A leucine on one of the target's helices lay at the heart of this site, between a hydrophobic patch and a run of charged side chains. The target was a Streptomyces helix-hairpin-helix domain-containing protein, possibly just one domain of it, and the binder was a nanobody. All structures and outcomes came from computation, not experiment.

Target sequence: MPTPTAEELLASVSGLSPNQAQQIADHIDQCRDLLTAGTGMDTVQQHLKDQGVPIIRAILITTRLIGDHPSKLRAAREIVECSPARTPDTAPSRPKHPAP

Starting nanobody, numbered sequentially like the target: QVQLVESGGGMVQPGGSLRLSCAASGFTFSNYFMSWVRRAPGKGPEWVSTIAPDFGLTDYADSVKGRFTISRDNAKNTLYLQMNSLKPEDTALYYCAKEGRTFKEGPDYWGQGTQVTVSS

In silico complex, binder last:
Amino acid sequence: MPTPTAEELLASVSGLSPNQAQQIADHIDQCRDLLTAGTGMDTVQQHLKDQGVPIIRAILITTRLIGDHPSKLRAAREIVECSPARTPDTAPSRPKHPAP
Amino acid sequence: QVQLVESGGGMVQPGGSLRLSCAASGFTFSNYFMSWVRRAPGKGPEWVSTIAPDFGLTDYADSVKGRFTISRDNAKNTLYLQMNSLKPEDTALYYCAKEGRTFKEGPDYWGQGTQVTVSS
Repeated sequence: MPTPTAEELLASVSGLSPNQAQQIADHIDQCRDLLTAGTGMDTVQQHLKDQGVPIIRAILITTRLIGDHPSKLRAAREIVECSPARTPDTAPSRPKHPAP
Repeated sequence: QVQLVESGGGMVQPGGSLRLSCAASGFTFSNYFMSWVRRAPGKGPEWVSTIAPDFGLTDYADSVKGRFTISRDNAKNTLYLQMNSLKPEDTALYYCAKEGRTFKEGPDYWGQGTQVTVSS
């Protein structure tokens, strides 16, 4: 039977098979255990990268780790893409085509 | 060449609705985060909403939550903004923005904008 986390993902996230939802749920549970152990979010993102989790899936997982946040997607994207695990040493300087 | 063409703006009374569209070309639309940004008269740009390339993940500015809905149709290379319960403070030029490949790059292209005017 799918876990409660996997059932929630199937109800709320588009494009997931039951097997994908369970895999993502397992990663969420692993990441929650890491956070409870006090290892920090940088360790969580390294764990996901080491497991071969693609960036967009890591963003989904991270939305479930940071709770209700006013800008949850943007916060999760920043956490994942700016983590040491996924960021080159040199940060981009600025947008090439600024807003009008 | 990246092109973003907004449409669907107009004049509407308070409480009304509008649906904005953004036709995208010149890049693989389905790979990118997309955003709506607006600029009210005499003000700087204000982020409105962002949608991820997958999973239906969306985000909204507090000022529009519950009233606006961002969506995308990757098969049609089109971004949408459904705007309900419009208020005079929603009056602005609305821009479709393509995000760069990474978060730190931020938006890298946007179109000419479409005017939304909400007044009695």

At the start, the binder's CDR1 and CDR2 loops surrounded that leucine, target Leu73, while CDR3 met the charged stretch around target Arg77. Each variant was built on the template, the best design so far, and its substitutions were kept only if it ranked better.

The first variant had valine in place of Phe103 and arginine in place of Lys104. In CDR3, the phenylalanine had rested on target Arg77, Glu78 and Glu81, and the lysine on Cys82. Predicted affinity increased, and this became the template. Val103 kept a backbone hydrogen bond to target Glu81, and Arg104 formed a salt bridge with target Glu78. Either substitution could have supplied the gain.

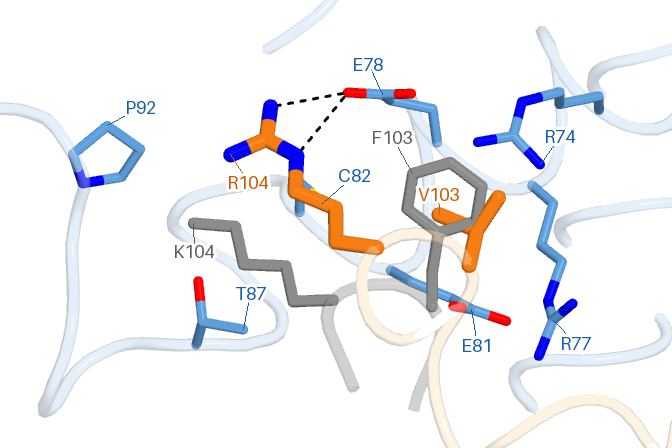
Valine in place of Phe103 and arginine in place of Lys104 near target Glu78, Glu81 and Cys82, with old side chains gray, new ones orange and target residues blue. Each close-up shows one of several predicted models, with close polar atoms joined by dashes; only those that persist from model to model count as bonds in the text.

Next came tryptophan in place of Phe33, which touched target Ile59, Leu73 and Arg77 from CDR1, and tyrosine in place of Phe55, which sat among target Val13, Leu16, Ile56, Arg57 and Leu60 from CDR2. The ranking was essentially unchanged, so the template stayed. Tyr55 added hydrogen bonds to target Ser14 and Arg57, but binder Asp59 lost its bond to target Leu73, perhaps offsetting them.

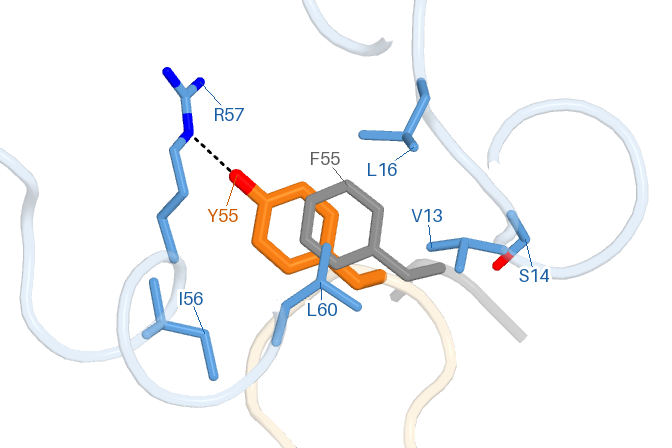
Tyrosine in place of Phe55, beside target Ser14 and Arg57.

Tyrosine in place of Phe55 was then paired with alanine in place of Thr58, a CDR2 residue that grazed target Leu73. This variant ranked better and became the template. Tyr55 kept the ring's packing and hydrogen-bonded to target Arg57 and the Ser14 backbone, this time at no cost to binder Asp59. Tyrosine plausibly suited a greasy patch with a polar rim, though Ala58 may have contributed.

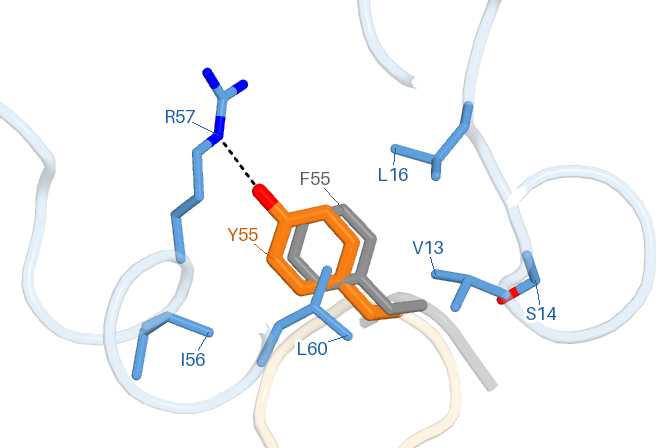
Tyrosine in place of Phe55, among target Val13, Leu16, Ile56, Arg57 and Leu60.

Serine in place of Tyr55, at that same patch, came with isoleucine in place of Gly106, a CDR3 residue without lasting target contact. Predicted affinity decreased sharply, and no reliable binding mode emerged. Serine was probably too small to cover the patch, and losing glycine may have strained the loop.

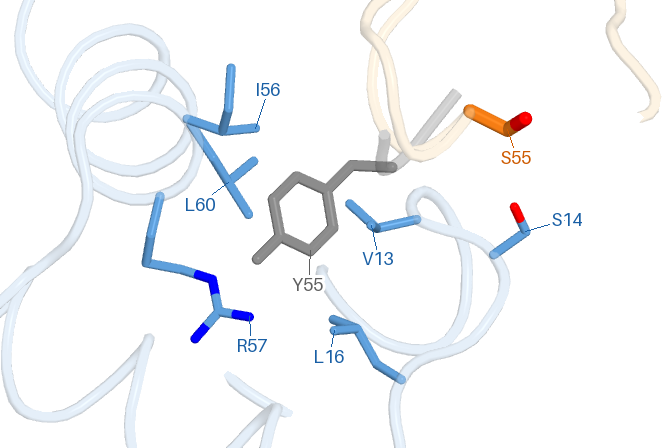
Serine in place of Tyr55, near target Val13, Ile56 and Leu60.

Another variant had asparagine in place of Asp59 and histidine in place of Glu99. The CDR2 aspartate had hydrogen-bonded to the backbone of target Leu73 and Arg74, while the CDR3 glutamate only brushed Arg77. The pair was computed to be highly unfavorable, leaving the complex uncertain. Backbone amides near the start of a helix welcome a negative charge, which may explain why neutral asparagine was no stand-in, although both acids were lost together.

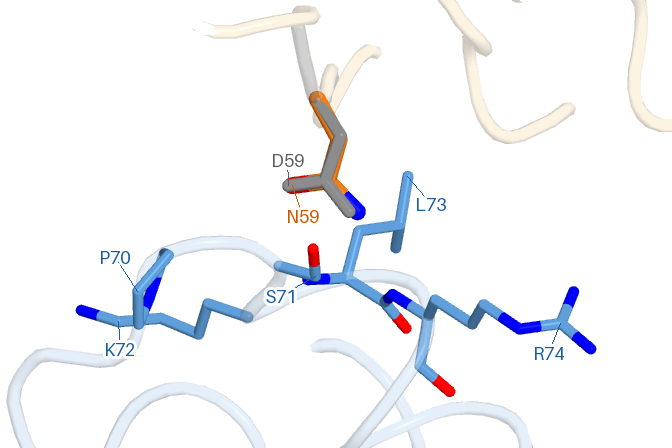
Asparagine in place of Asp59, overlaid on the template's pose near target Ser71 to Arg74.

Threonine in place of Phe33 altered the ring against target Ile56, Leu73 and Arg77, and aspartate in place of Val103 altered the contact with target Arg77, Glu78 and Glu81. The variant ranked far worse and could not be placed reliably. Lost aromatic packing and repulsion from the target's glutamates were both plausible causes.

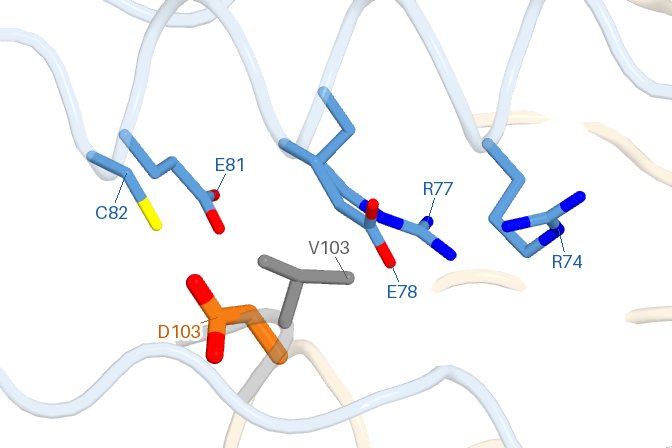
Aspartate in place of Val103, near target Arg77, Glu78 and Glu81.

Threonine in place of Ala58, at the edge of target Leu73, accompanied alanine in place of Val103, on the charged helix. Predicted affinity decreased. Ala103 kept the backbone bond but no longer lay against target Glu78 and Glu81, suggesting it was too short. Thr58 remained peripheral.

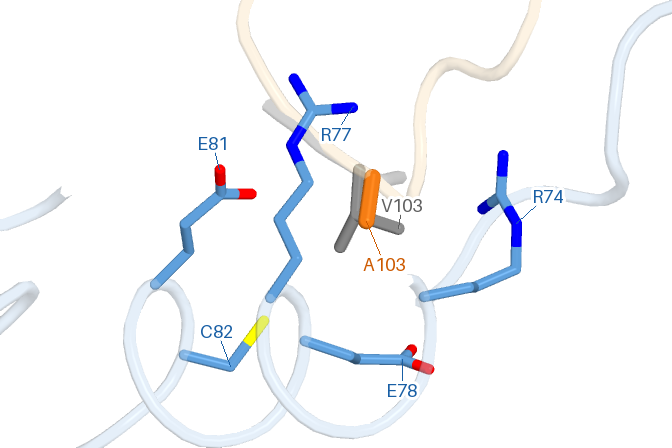
Alanine in place of Val103, near target Arg77, Glu78 and Glu81.

Within CDR2, leucine in place of Pro53, which touched target Ile56, was combined with serine in place of Asp59, which held the target backbone. The result was computed to be very unfavorable, with no dependable pose. Serine lacked aspartate's charge and reach, and removing proline may have loosened the loop.

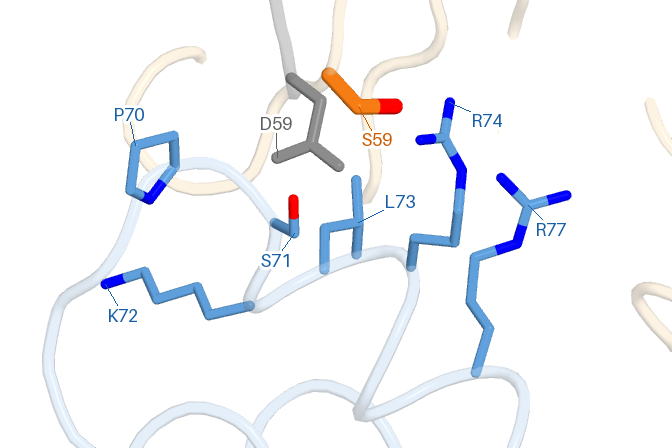
Serine in place of Asp59, near target Ser71, Leu73 and Arg74.

Glutamine in place of Tyr55, on the hydrophobic patch, was tried with tyrosine in place of Ala58, beside target Leu73. Predicted affinity decreased greatly. Gln55 merely skimmed target Ser14, Tyr58 made only glancing contacts, and binder Asp59 lost its bond to target Arg74. A flexible polar side chain apparently could not do the ring's job.

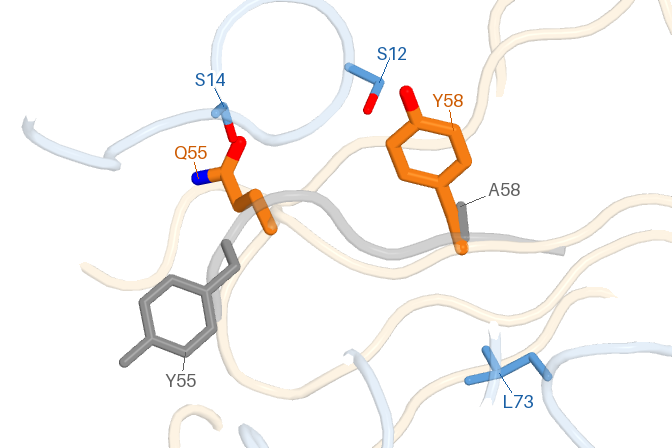
Glutamine in place of Tyr55 and tyrosine in place of Ala58 near target Ser12, Ser14 and Leu73, with the template overlaid on the new pose.

Phenylalanine in place of Tyr55 removed the hydroxyl at target Arg57, while leucine in place of Arg101 changed a CDR3 residue in faint contact with target Arg77 and Glu81. This variant ranked far worse. Phe55 kept most of the packing but lost target Arg57. The hydroxyl probably mattered, though losing the binder's arginine may have too.

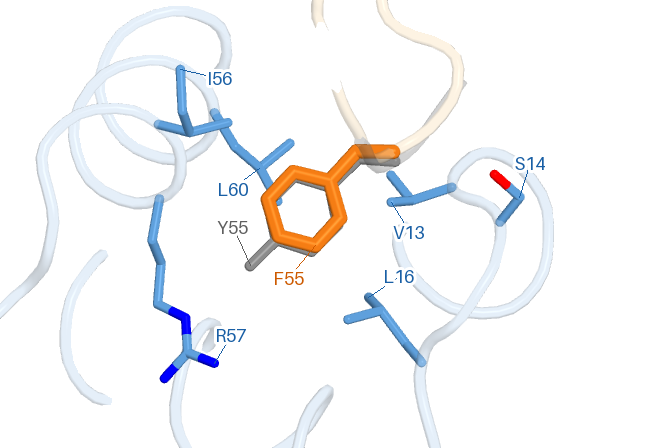
Phenylalanine in place of Tyr55, near target Ile56, Arg57 and Leu60.

The next variant carried isoleucine in place of Ala52, a CDR2 residue touching target Leu73, and lysine in place of Arg104, which by then lay against only target Cys82. It was computed to be favorable and became the template. Ile52 reached target Ile56 and Ile59 as well as Leu73, whereas Lys104 made little contact. Fuller hydrophobic packing at position 52 seemed the likelier cause, but neither substitution was tested alone.

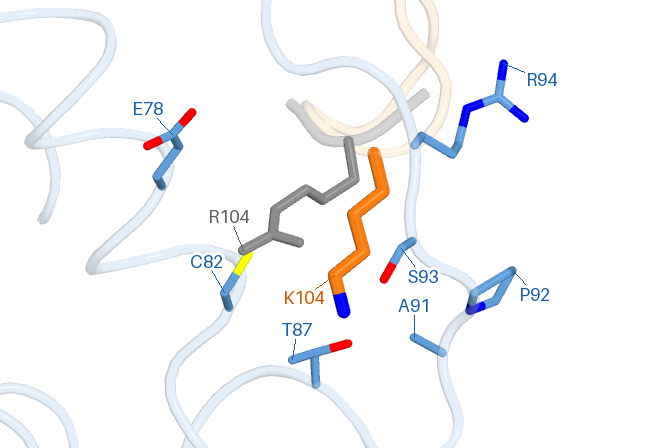
Lysine in place of Arg104, near target Glu78 and Cys82.

Phenylalanine in place of Tyr55, at the patch, returned alongside serine in place of Val103, on the charged helix. A large decrease in predicted affinity followed. Phe55 lost target Leu16 and the bonds to Ser14 and Arg57, and a new hydrogen bond from Ser103 to target Glu81 did not compensate. This again pointed toward tyrosine's hydroxyl without isolating it.

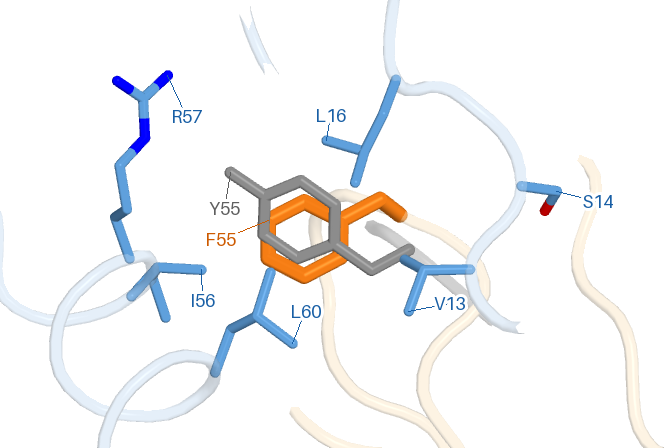
Phenylalanine in place of Tyr55, near target Ser14, Leu16 and Arg57.

Glutamate in place of Phe33, whose ring covered target Ile56, Ile59, Leu73 and Arg77, came with leucine in place of Glu99, on the fringe of target Arg77. The variant ranked much worse, with no trustworthy complex. Burying a charge among hydrophobic side chains was probably costly.

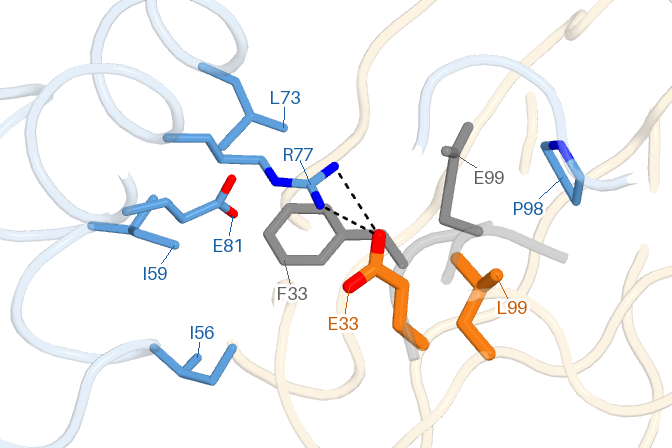
Glutamate in place of Phe33 and leucine in place of Glu99, near target Ile56, Ile59, Leu73 and Arg77.

In CDR3, tyrosine in place of Glu105, which grazed target Arg94, joined histidine in place of Gly106, which had no stable partner. Predicted affinity decreased steeply. Tyr105 only brushed target Arg74 and Arg77, and His106 found no partner either, so the contacts did not explain the loss.

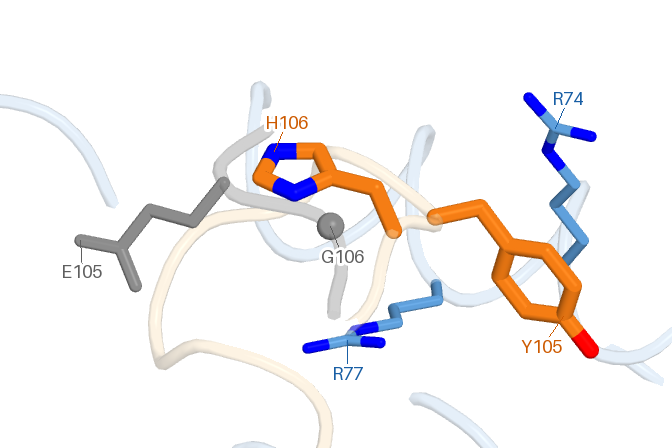
Tyrosine in place of Glu105 and histidine in place of Gly106 near target Arg74 and Arg77, with the template overlaid on the new pose.

Proline in place of Phe33 and alanine in place of Asp59 both changed neighbors of target Leu73, the aspartate now bonding to the target backbone from Lys72 to Arg74. The combination was computed to be strongly unfavorable, and its pose was unresolved. Presumably proline could not supply the ring's surface, nor alanine the hydrogen bonds.

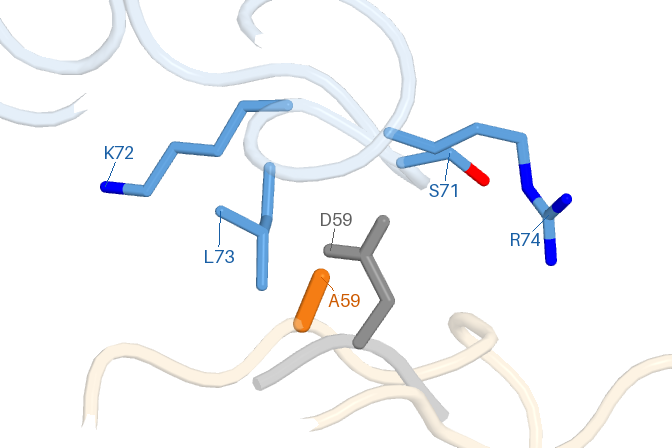
Alanine in place of Asp59, near target Ser71 to Arg74.

Valine in place of Glu99 and tryptophan in place of Glu105 replaced acids that lightly touched target Arg77 and Arg94, respectively. The variant ranked far worse and had no convincing placement. Such faint contacts explained little, but the acids may have complemented the arginine-rich surface or shaped CDR3.

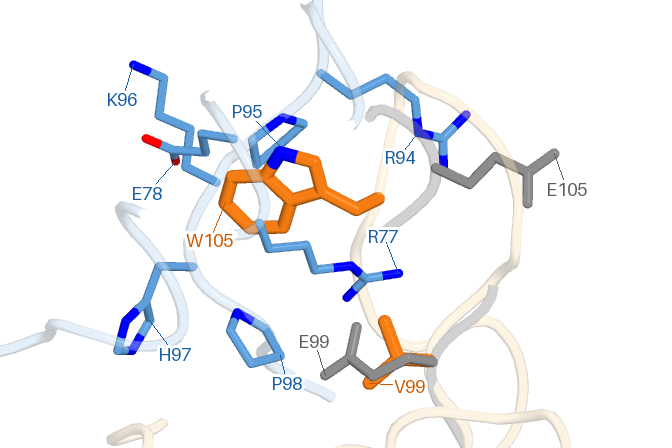
Valine in place of Glu99 and tryptophan in place of Glu105, overlaid on the template's pose near target Arg77 and Arg94.

Glutamine was then put in place of both Leu57, which lay on target Leu60 and Leu73 from CDR2, and Lys104, which skimmed target Cys82. Predicted affinity decreased substantially. Gln57 kept those neighbors and even hydrogen-bonded to target Arg64, but binder Phe33, Ile52 and Tyr55 all gave up contacts. A polar group may have unsettled the hydrophobic cluster.

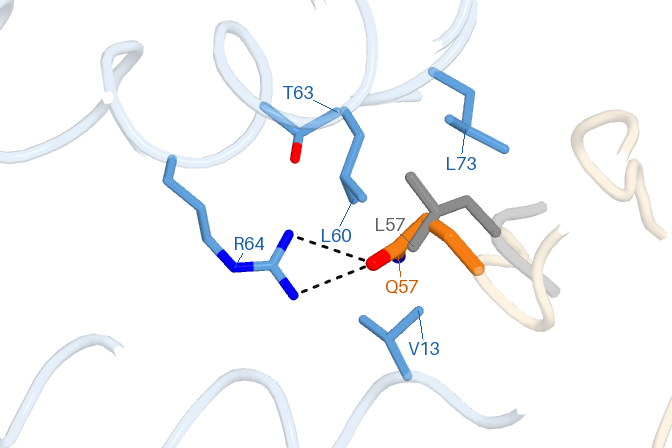
Glutamine in place of Leu57, near target Leu60, Arg64 and Leu73.

Tryptophan in place of Thr102, which just reached target Arg77 and Glu81, was paired in CDR3 with aspartate in place of Pro107, which had no persistent contact. The variant ranked worse. Yet Trp102 spread over target Ile55, Glu81, Asp89 and Thr90, and binder Glu99 gained a salt bridge to target Arg77. The contacts did not account for the outcome, which may have reflected the loss of proline's rigidity.

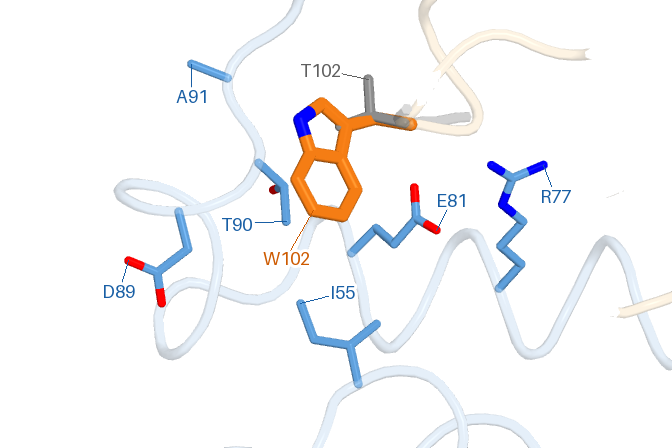
Tryptophan in place of Thr102, near target Ile55, Glu81, Asp89 and Thr90.

Serine in place of Thr50, marginal to target Leu73, and valine in place of Ile52, against target Ile56, Ile59 and Leu73, each trimmed a carbon from CDR2. Together they were computed to be very unfavorable. Val52 reached only target Leu73, as alanine had, and binder Tyr55 lost its bonds to target Ser14. Isoleucine's extra length appeared to matter.

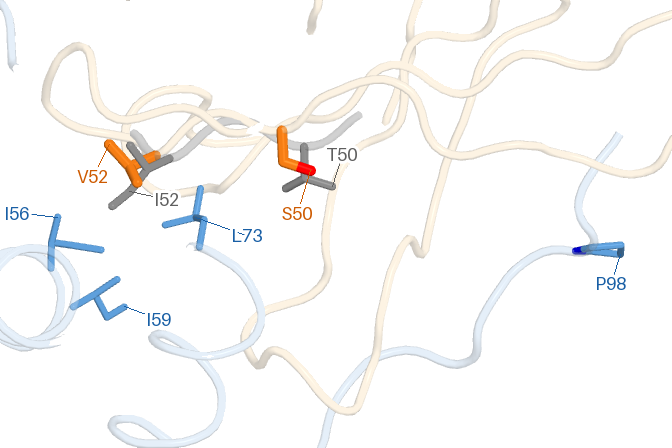
Valine in place of Ile52 and serine in place of Thr50, near target Ile56, Ile59 and Leu73.

The best design overall had isoleucine in place of Ala52, tyrosine in place of Phe55, alanine in place of Thr58 and valine in place of Phe103. It ranked far better than the start, and its interface was predicted with confidence.

Final nanobody: QVQLVESGGGMVQPGGSLRLSCAASGFTFSNYFMSWVRRAPGKGPEWVSTIIPDYGLADYADSVKGRFTISRDNAKNTLYLQMNSLKPEDTALYYCAKEGRTVKEGPDYWGQGTQVTVSS

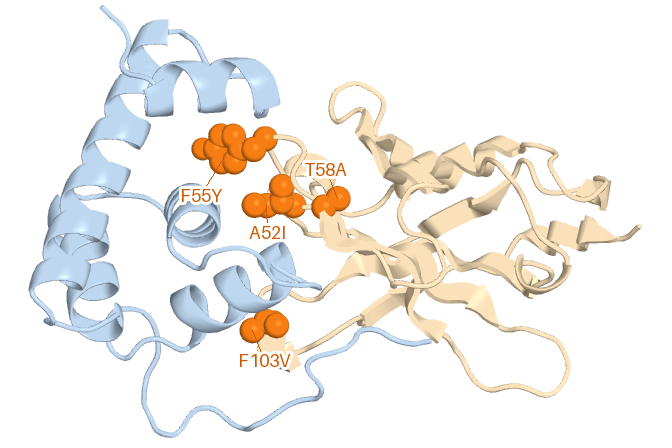
The final complex, with the target pale blue, the binder pale orange and side chains that differ from the start as orange spheres.

The predictions favored a binder that covered target Ile56, Ile59, Leu60 and Leu73 with a hydrophobic cluster of Phe33, Ile52, Pro53 and Leu57. Around it they favored tyrosine at binder position 55, packing on the patch while bonding to target Ser14 and Arg57, aspartate at 59 for the target backbone around Leu73, and a compact valine at 103 against the charged helix. Judging from paired substitutions, the things to avoid were small or polar replacements in the cluster, loss of the binder's Tyr55 ring or hydroxyl, removal of its acids at 59, 99 and 105, an acid at 103, and bulk at 106.